# Reading an antibody interface on a bacterial DUF433 protein

An arginine, long and positively charged, sits in a loop of our target, a bacterial DUF433 domain-containing protein. The site around it includes a glycine-rich loop, a proline-containing loop and helices bearing aromatic and acidic side chains. Our binder is an antibody Fv.

Target: MSPKIQRHFIQKTPGVCGGNARIRDTRIPVWTLVSFRQQGASEEELLRNYPVLTPEDLKIAWSYYEEHAQEIDRVIADDT

Starting design: VH: EVQLQQSGTVLARPGTSVKMSCKASGYTRRFNELHWVKQRPGQGLEWIGSIVLSNGDTNYKQKFKGKAKLTAVTSASTAYMEVNSLTNEDSAVYYCTRMTLNGNFDYWGQGTLVTVSA VL: DIQMTQTTSSLSASLGDRVTIGCRASQDIDKYLNWYQQKPDGAVRLLIYYASNLHSGVPSRFSGSGSGTHFSLTISNLEQEDIGTYFCHQSRDFPLTFGSGTKLEIK

A model of the two together, with the target as the first chain:
């Protein structure tokens, strides 16, 4: 039995989340998590609102943002 | 508050096409996905496919590729589904619904009834 | 494709009863399992998402449980408004698939 979706990674898939970077196979984009954090959401709140996520998923999202800030900032700005 | 308003009942002949609409109101996010679900009389729910309103990206169940075509007009917050080469098997209620970030359908349109008869 | 099985196609129960509706996935779907209610007029609403999370505005008499391949929806203190057909739905992999439904009638 192979474990499914046990690794924490970011991917982009045409037709899912508008092609934006998302957490593993979830429908949760990095930009959404970053946007909520910038608005003051705690990690506890994020995990409560998105029960599919783990604390490790959040760490990967923050690392992705650090390396891809311009991409994520642009998407956040376009959503506002 | 999100609402999904679908176009009205269609009576169609075999071999023709029908194009139905789904208008989202109260819609505030650029990258929402609308999904389409088929229900034949007395039967269950069957997923057709999805479209991202902001950029038109689509995903289809294999049996509906070439049979259904999903499009969107972003400025009007409206998705469309065209079903071609109609047969009796296409007589159904077609729902549009919104996929959430938690992977569920939290708002459903009222459905569009399509009846195909000679 | 992931097949979703609801072996009970219909149930008949009395007001105030506790009913449980089962759903089984043909492969492991973790907790990517949702429950919907379709009223007799065709209106569909979400009840439970991610196996056990109650959707906003849904009465607490609805609850869900399970993970992997076996899931259940429980309705306690059955009310007249609960008549309808209940569908499970997996959102783990494309194509998205639904169970065949369980029709609930009130005696």
């Amino acid at each position: 039995m192979s474990p499914k979706i046990q690794r924490h990674f970011i991917q982009k898939t045409p037709g899912v989340c508008g092609g934006n970077a998302r957490i593993r196979d979830t429908r949760i984009p990095v930009w959404t998590l970053v946007s909520f954090r910038q608005q003051g959401a705690s990690e506890e709140e994020l995990l409560r609102n998105y029960p599919v996520l783990t604390p490790e998923d959040l760490k990967i999202a923050w690392s992705y943002y650090e390396e891809h800030a311009q991409e994520i900032d642009r998407v956040i700005a376009d959503d506002t | 508050e999100v609402q999904l308003q679908q176009s009205g009942t269609v009576l169609a002949r075999p071999g023709t096409s029908v194009k139905m609409s789904c208008k989202a109101s109260g819609y505030t996010r650029r990258f929402n996905e609308l999904h389409w679900v088929k229900q034949r009389p007395g039967q269950g729910l069957e997923w057709i496919g999805s479209i991202v309103l902001s950029n038109g990206d689509t995903n289809y169940k294999q049996k509906f590729k070439g049979k259904a075509k999903l499009t969107a007009v972003t400025s009007a917050s409206t998705a469309y589904m065209e079903v071609n080469s109609l047969t009796n098997e296409d007589s159904a209620v077609y729902y549009c619904t919104r996929m959430t970030l938690n992977g569920n359908f939290d708002y459903w349109g009222q459905g569009t009834l399509v009846t195909v008869s000679a | 494709d992931i097949q979703m099985t609801q072996t009970t196609s219909s149930l008949s129960a009395s007001l105030g009863d506790r009913v449980t509706i089962g759903c089984r996935a043909s492969q492991d779907i973790d907790k990517y399992l949702n429950w919907y209610q379709q009223k007799p007029d065709g209106a569909v609403r979400l009840l439970i998402y991610y196996a056990s999370n109650l959707h906003s505005g849904v009465p607490s008499r609805f609850s869900g449980s399970g993970s992997g391949t076996h899931f259940s929806l429980t309705i306690s203190n059955l009310e007249q408004e609960d008549i309808g057909t209940y569908f499970c739905h997996q959102s783990r992999d494309f194509p998205l698939t639904f169970g065949s439904g369980t029709k609930l009638e009130i005696k």

Nothing here is measured in a lab; structures and outcomes alike are computed predictions. Binder residues are marked HC (heavy chain) or LC (light chain), numbered sequentially along each chain, and unmarked residues, such as that arginine, R27, are the target's. Each candidate is made from the working design, the best so far, and compared with it.

## 1. HC F31L and HC L101N

Q: Do these edits leave the target bound more firmly than the starting design does?

A: No, about as firmly, by prediction. In CDR-H1, HC F31 has no steady contact, while the leucine reaches W31. In CDR-H3, HC L101 lies against P29, T32 and Y50; asparagine keeps Y50 and exchanges the others for a hydrogen bond to the R27 backbone. Gains and losses may cancel, and the starting design stays.

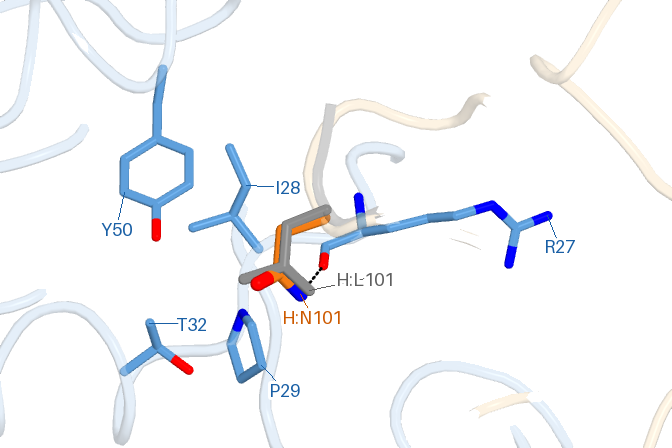
HC L101N near R27, P29, T32 and Y50, with the old side chain gray, the new one orange and target residues blue. Each close-up shows one of several predicted models, with close polar atoms joined by dashes; the description keeps to bonds found in a majority of the models.

## 2. HC M99E and LC S52D

Q: A quick check on this pair: gain, loss, or wash?

A: A predicted gain. HC M99, in CDR-H3, rests against R27; glutamate keeps that contact and adds a salt bridge. LC position 52 has no steady contact before or after, so the charge pairing is the likelier cause, though it is not tested alone. Elsewhere, HC R30 reaches D79, HC D57 reaches G18 and HC L101 reaches I28. Both edits enter the working design.

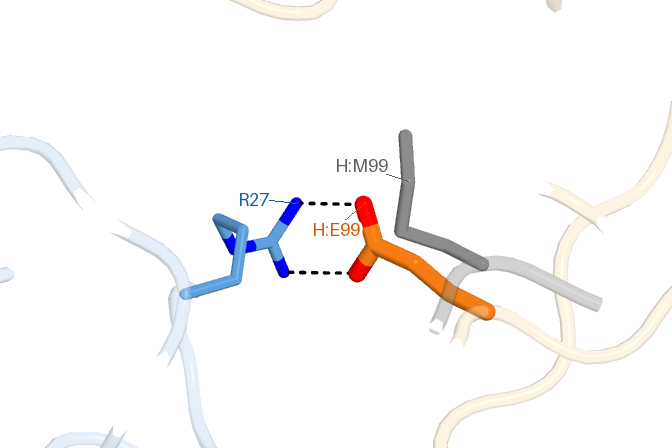
HC M99E beside R27.

## 3. HC E99P and LC N53S

Q: Is predicted binding increased, decreased, or unchanged by these edits?

A: Greatly decreased. The candidate has no reliable docked structure, so we can only reason from what is removed. Proline cannot form the salt bridge from HC E99 to R27, and it constrains the backbone. Serine shortens the CDR-L2 side chain that meets P51. Either could matter, and neither is kept.

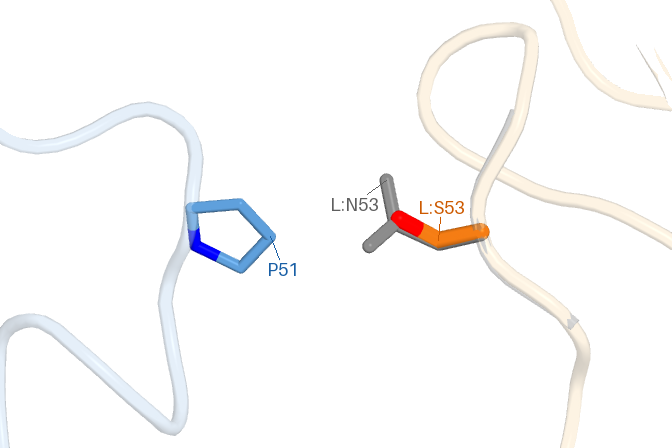
LC N53S near P51, overlaid on the earlier design's pose.

## 4. HC F31I and HC N102Q

Q: Is binding expected to be worse or better with this pair?

A: Far worse, and its placement on the target is uncertain. HC F31 has no steady contact to lose, but HC N102, in CDR-H3, hydrogen-bonds to the N49 backbone and leans on Y50. Glutamine carries the same amide one carbon farther out, perhaps too far, though the isoleucine may also contribute. The working design stands.

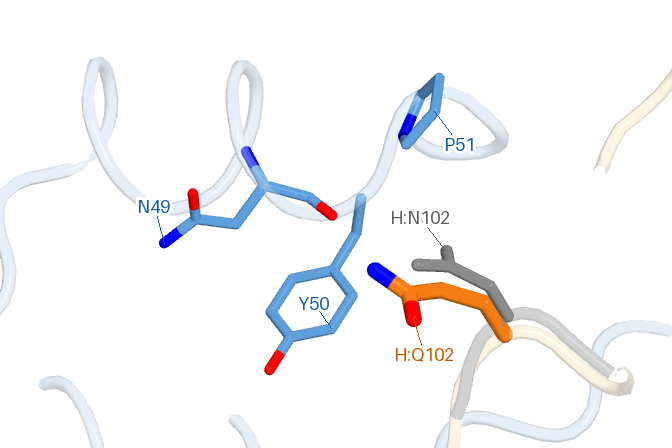
HC N102Q near N49, Y50 and P51, overlaid on the earlier design's pose.

## 5. HC E99W and LC F94Q

Q: Should this candidate bind worse than the working design?

A: Yes, much worse in the prediction, which finds no trustworthy binding arrangement. Tryptophan puts a bulky, neutral ring where glutamate pairs with R27. In CDR-L3, polar glutamine replaces the phenylalanine lying against V16 and R27. Disturbing both of these partners of the arginine plausibly explains the loss. We keep neither edit.

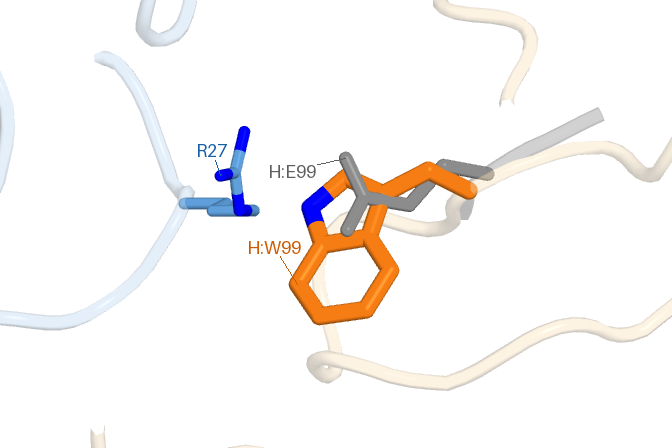
HC E99W beside R27.

## 6. HC D57V and LC Y50T

Q: Would these edits give a firmer hold on the target?

A: No, the predicted hold is far weaker, with no dependable pose. HC D57, in CDR-H2, hydrogen-bonds to the G15 backbone and touches G18; valine's side chain cannot make that bond. LC Y50, in CDR-L2, covers P51 and V52, for which threonine offers much less surface. The effects cannot be separated, and both edits are dropped.

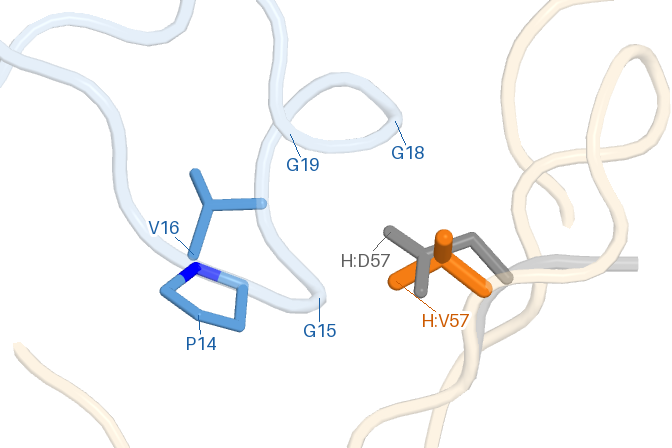
HC D57V near G15, G18 and G19, overlaid on the earlier design's pose.

## 7. HC L101I and LC Y50M

Q: Gain, loss, or wash for these two?

A: A large predicted loss, leaving the geometry of the complex unresolved. HC L101 nestles among I28, T32, F36 and Y50, and isoleucine branches closer to the backbone. Methionine removes the LC Y50 ring from P51 and V52. Both replacements are hydrophobic, so shape may matter at one or both positions. The working design is unchanged.

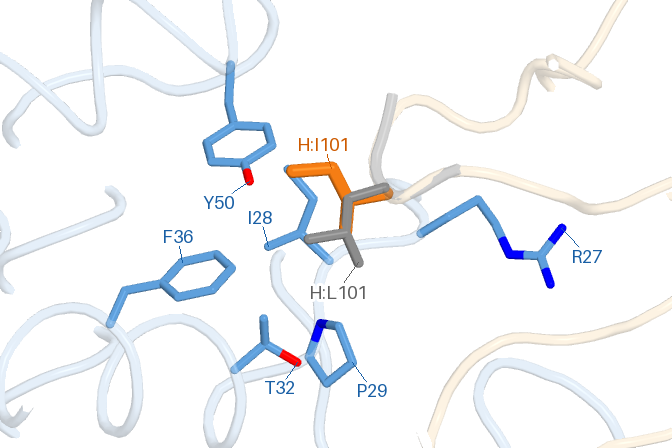
HC L101I near I28, T32, F36 and Y50, overlaid on the earlier design's pose.

## 8. HC E33D and LC Y32R

Q: How should we classify their effect on binding: increased, decreased, or unchanged?

A: Increased, as modelled. LC Y32, in CDR-L1, hydrogen-bonds to D25 and touches V52. Arginine forms a salt bridge with D25 and bonds to its backbone, though it comes near the like-charged R24. Shortening HC E33 sacrifices a hydrogen bond to the C17 backbone, while HC N55 gains one to the G18 backbone. The new charge pair may outweigh the costs. Both edits are carried forward.

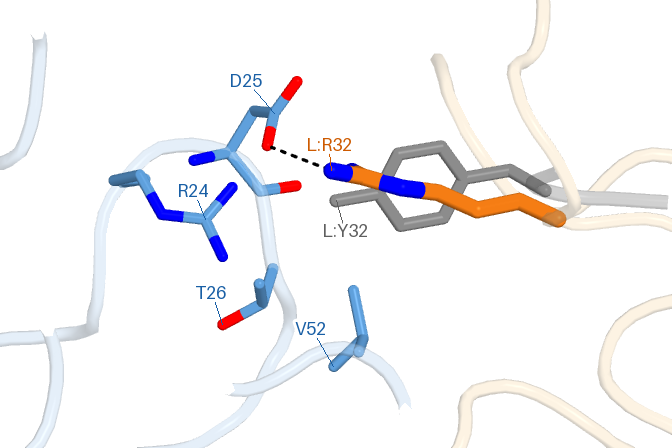
LC Y32R near R24, D25 and V52.

## 9. LC N53Y

Q: Is predicted binding worse or better with this edit?

A: Better. LC N53 now only grazes P51, whereas tyrosine settles against it. Aromatic rings make good partners for proline rings, which probably explains the gain. Because the edit comes alone, it earns the credit, and it joins the working design.

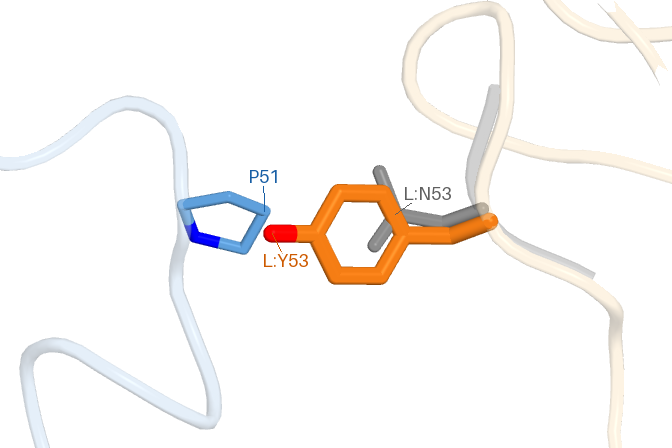
LC N53Y beside P51.

## 10. HC R30H and HC D57N

Q: Should we expect this candidate to bind worse than the working design?

A: Yes, it is predicted to be worse. Histidine preserves the contact of HC R30 with F36. Asparagine, however, exchanges the hydrogen bonds from HC D57 to the G15 and G19 backbones for one to G18, while HC V52 loses its G18 contact and HC N55 its bond there. Aspartate, a strong acceptor, may better suit this loop's backbone amides. Neither edit stays.

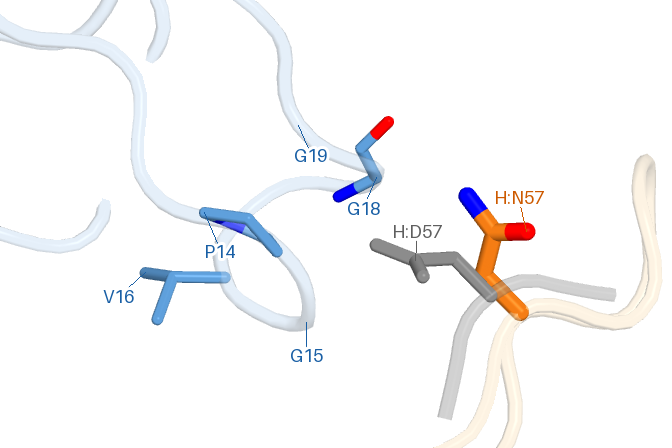
HC D57N near G15, G18 and G19.

## 11. HC N59D

Q: Does this edit leave the target more firmly bound?

A: No, far less firmly in the computed comparison. HC N59, in CDR-H2, touches G15, but aspartate makes no lasting contact. HC N55 also loses its bond to G18, and HC D57 its bond to G15 and its contact with G18. A negative charge so near HC D57 may unsettle the loop. The asparagine remains.

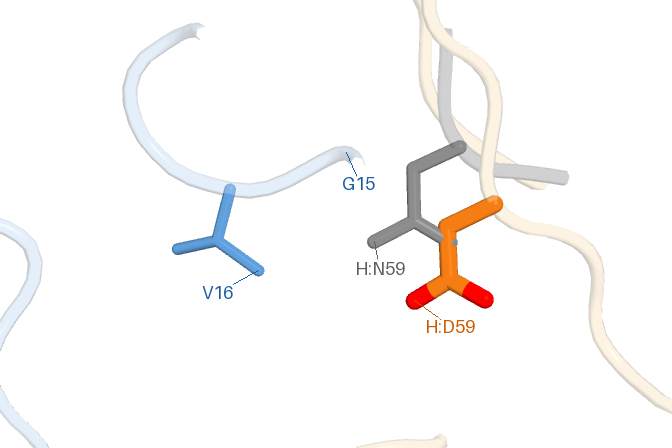
HC N59D near G15 and V16.

## 12. LC Y53K and LC F94D

Q: Is this pair a gain, a loss, or a wash?

A: A heavy loss, by prediction. Lysine still lies against P51, but aspartate gives up the contacts of LC F94 with V16 and R27, and CDR-H2 loosens from G15 and G18. HC D33 gains a salt bridge to R27 and HC F31 reaches V75, without rescuing the candidate. As in candidate 5, losing the phenylalanine's nonpolar surface is a plausible cause. Both edits are discarded.

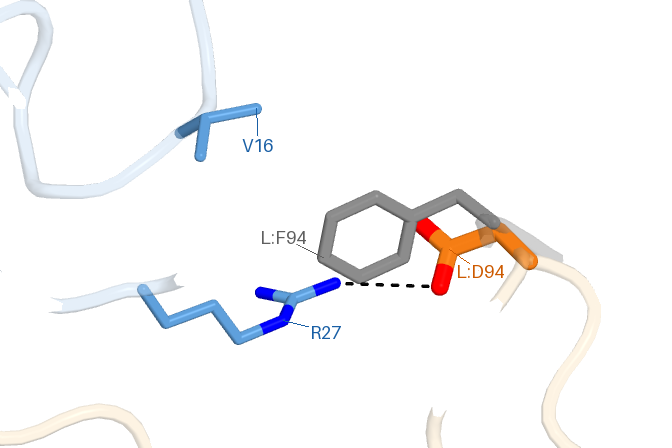
LC F94D near V16 and R27.

## 13. HC T58I and LC R32H

Q: Do these edits increase binding, decrease it, or leave it unchanged?

A: They decrease predicted binding sharply. HC position 58 only brushes G15 with either side chain. Histidine, shorter than LC R32 and mostly neutral, loses the salt bridge and backbone bond to D25, making it the stronger suspect. New contacts from HC R30 to D79 and LC R92 to D25 do not compensate. The working design holds.

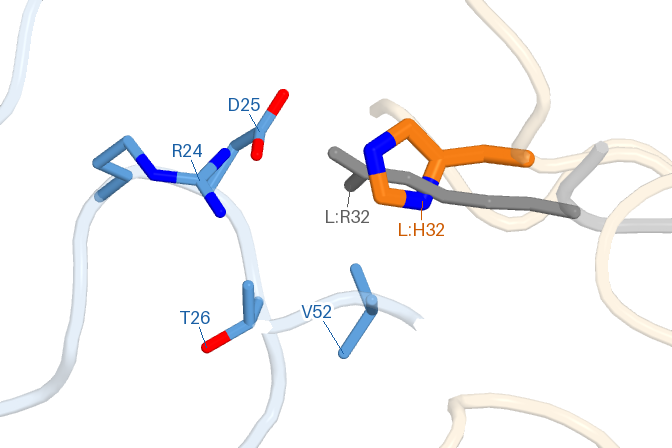
LC R32H near R24, D25 and V52.

## 14. HC R29Y and LC R32A

Q: Worse or better with these two?

A: Predicted to be much worse, with no convincing placement on the target. Tyrosine replaces the CDR-H1 arginine touching T80, next to the acidic D78 and D79. Alanine removes the side chain that pairs with D25. Each edit takes positive charge away from an acidic region, which may explain the result. We retain both arginines.

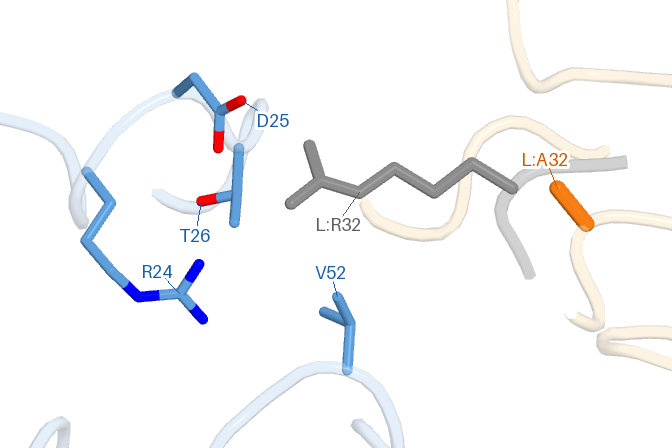
LC R32A near R24, D25 and V52.

## 15. HC N102G

Q: In deciding what to keep, should we expect weaker binding from this edit?

A: Yes, far weaker binding is predicted. Glycine loses the hydrogen bond to the N49 backbone and scarcely reaches Y50, and HC D57 loses its bond to G15. This lone edit shows that the asparagine matters in the prediction. Together with candidate 4, it suggests that the position needs an amide at just this reach. HC N102 stays.

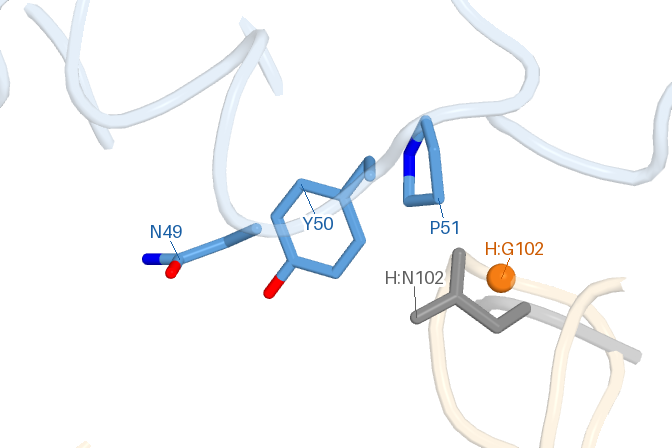
HC N102G near N49, Y50 and P51.

## 16. HC F31I and HC E99D

Q: Is the target held more firmly after these edits?

A: No, the modelled hold is much weaker. HC F31 by now rests on W31, a contact isoleucine loses. Aspartate keeps the salt bridge to R27 but no longer lies along that side chain, and HC N55 loses its bond to G18. Glutamate's extra length may count, although the isoleucine, also present in candidate 4, could be responsible. Neither edit is adopted.

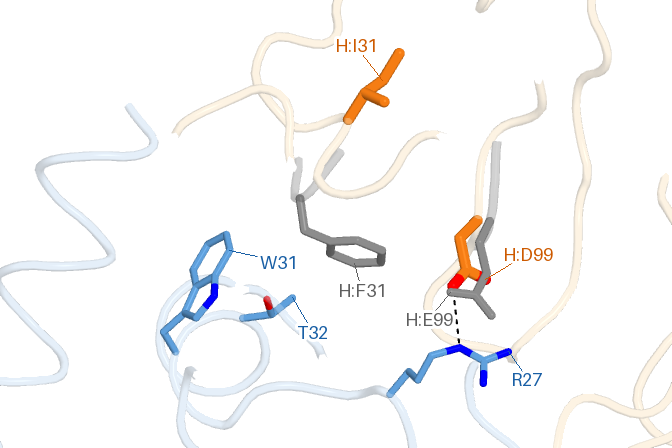
HC E99D and HC F31I near R27, W31 and T32.

## 17. HC L101D and LC Y53N

Q: One quick check: gain, loss, or wash?

A: A large computed loss. Aspartate hydrogen-bonds to Y50 but abandons leucine's contacts with I28 and F36. Asparagine undoes the gain of candidate 9, hardly reaching P51. HC D57 also slips off G18, and LC F94 off R27. Since HC L101N is tolerated in candidate 1, any cost at that position may come from charge more than polarity. The working design stays.

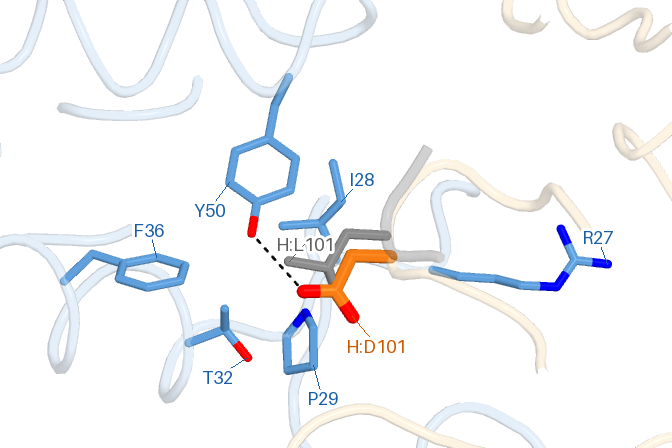
HC L101D near I28, F36 and Y50.

## 18. HC V52A and LC S91G

Q: Is binding increased, decreased, or unchanged with this pair?

A: Increased, according to the prediction. Alanine has less contact with G18 than HC V52 does, and glycine keeps the backbone hydrogen bond from LC position 91 to R27, so local contacts do not explain the gain. Smaller side chains may let the binder settle differently: HC R29 gains a salt bridge with D79, HC F31 reaches F36 and HC N55 closes on G18. Both edits are kept.

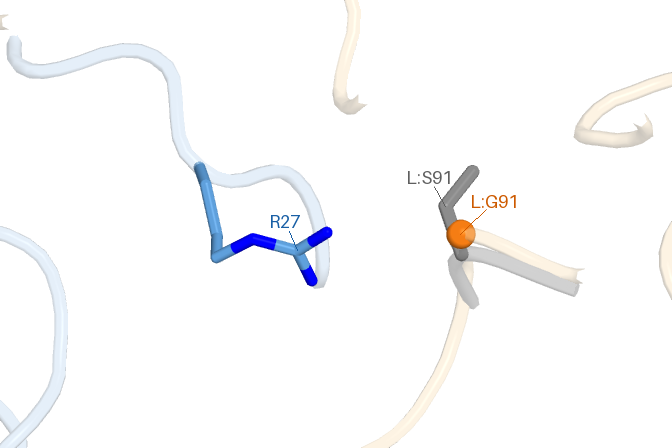
LC S91G beside R27.

## What this target wants from a binder

Candidate 18 is the best design overall, predicted to bind far better than the start, with a confidently modelled interface. It carries HC E33D, HC V52A, HC M99E, LC Y32R, LC S52D, LC N53Y and LC S91G.

Final design: VH: EVQLQQSGTVLARPGTSVKMSCKASGYTRRFNDLHWVKQRPGQGLEWIGSIALSNGDTNYKQKFKGKAKLTAVTSASTAYMEVNSLTNEDSAVYYCTRETLNGNFDYWGQGTLVTVSA VL: DIQMTQTTSSLSASLGDRVTIGCRASQDIDKRLNWYQQKPDGAVRLLIYYADYLHSGVPSRFSGSGSGTHFSLTISNLEQEDIGTYFCHQGRDFPLTFGSGTKLEIK

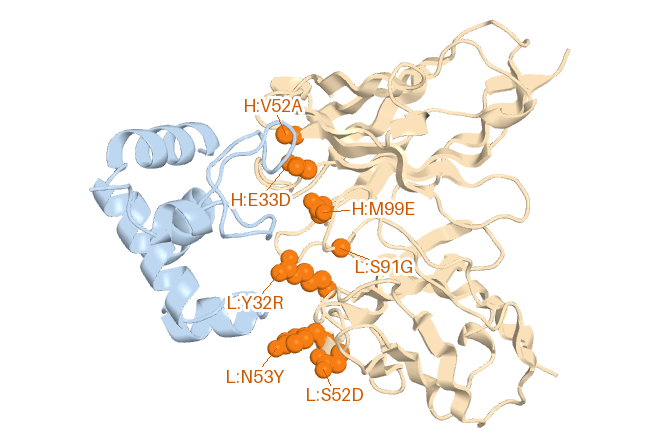
The final complex, with the target pale blue, the binder pale orange and side chains that differ from the start as orange spheres.

The predictions favor long side chains of complementary charge: HC E99 against R27, LC R32 against D25 and HC R29 against D79. R27 is further held by LC F94, which also covers V16, and by backbone hydrogen bonds involving LC G91 and LC R92.

They favor rings and hydrophobic surface on the nonpolar patches: LC Y50 and LC Y53 on P51, HC F31 on W31 and F36, and HC L101 among I28, T32, F36 and Y50. Exposed backbone suits short polar side chains, with HC N55, HC D57 and HC N59 along the glycine-rich loop and HC N102 at N49.

The clearest things to avoid, each tested alone, are aspartate at HC 59 and glycine at HC 102. Paired edits also argue, less decisively, against replacing HC E99, LC R32, LC Y50 or LC F94, and against putting an acid at HC 101. Even conservative swaps appear in large predicted losses, so match length and shape as well as chemistry.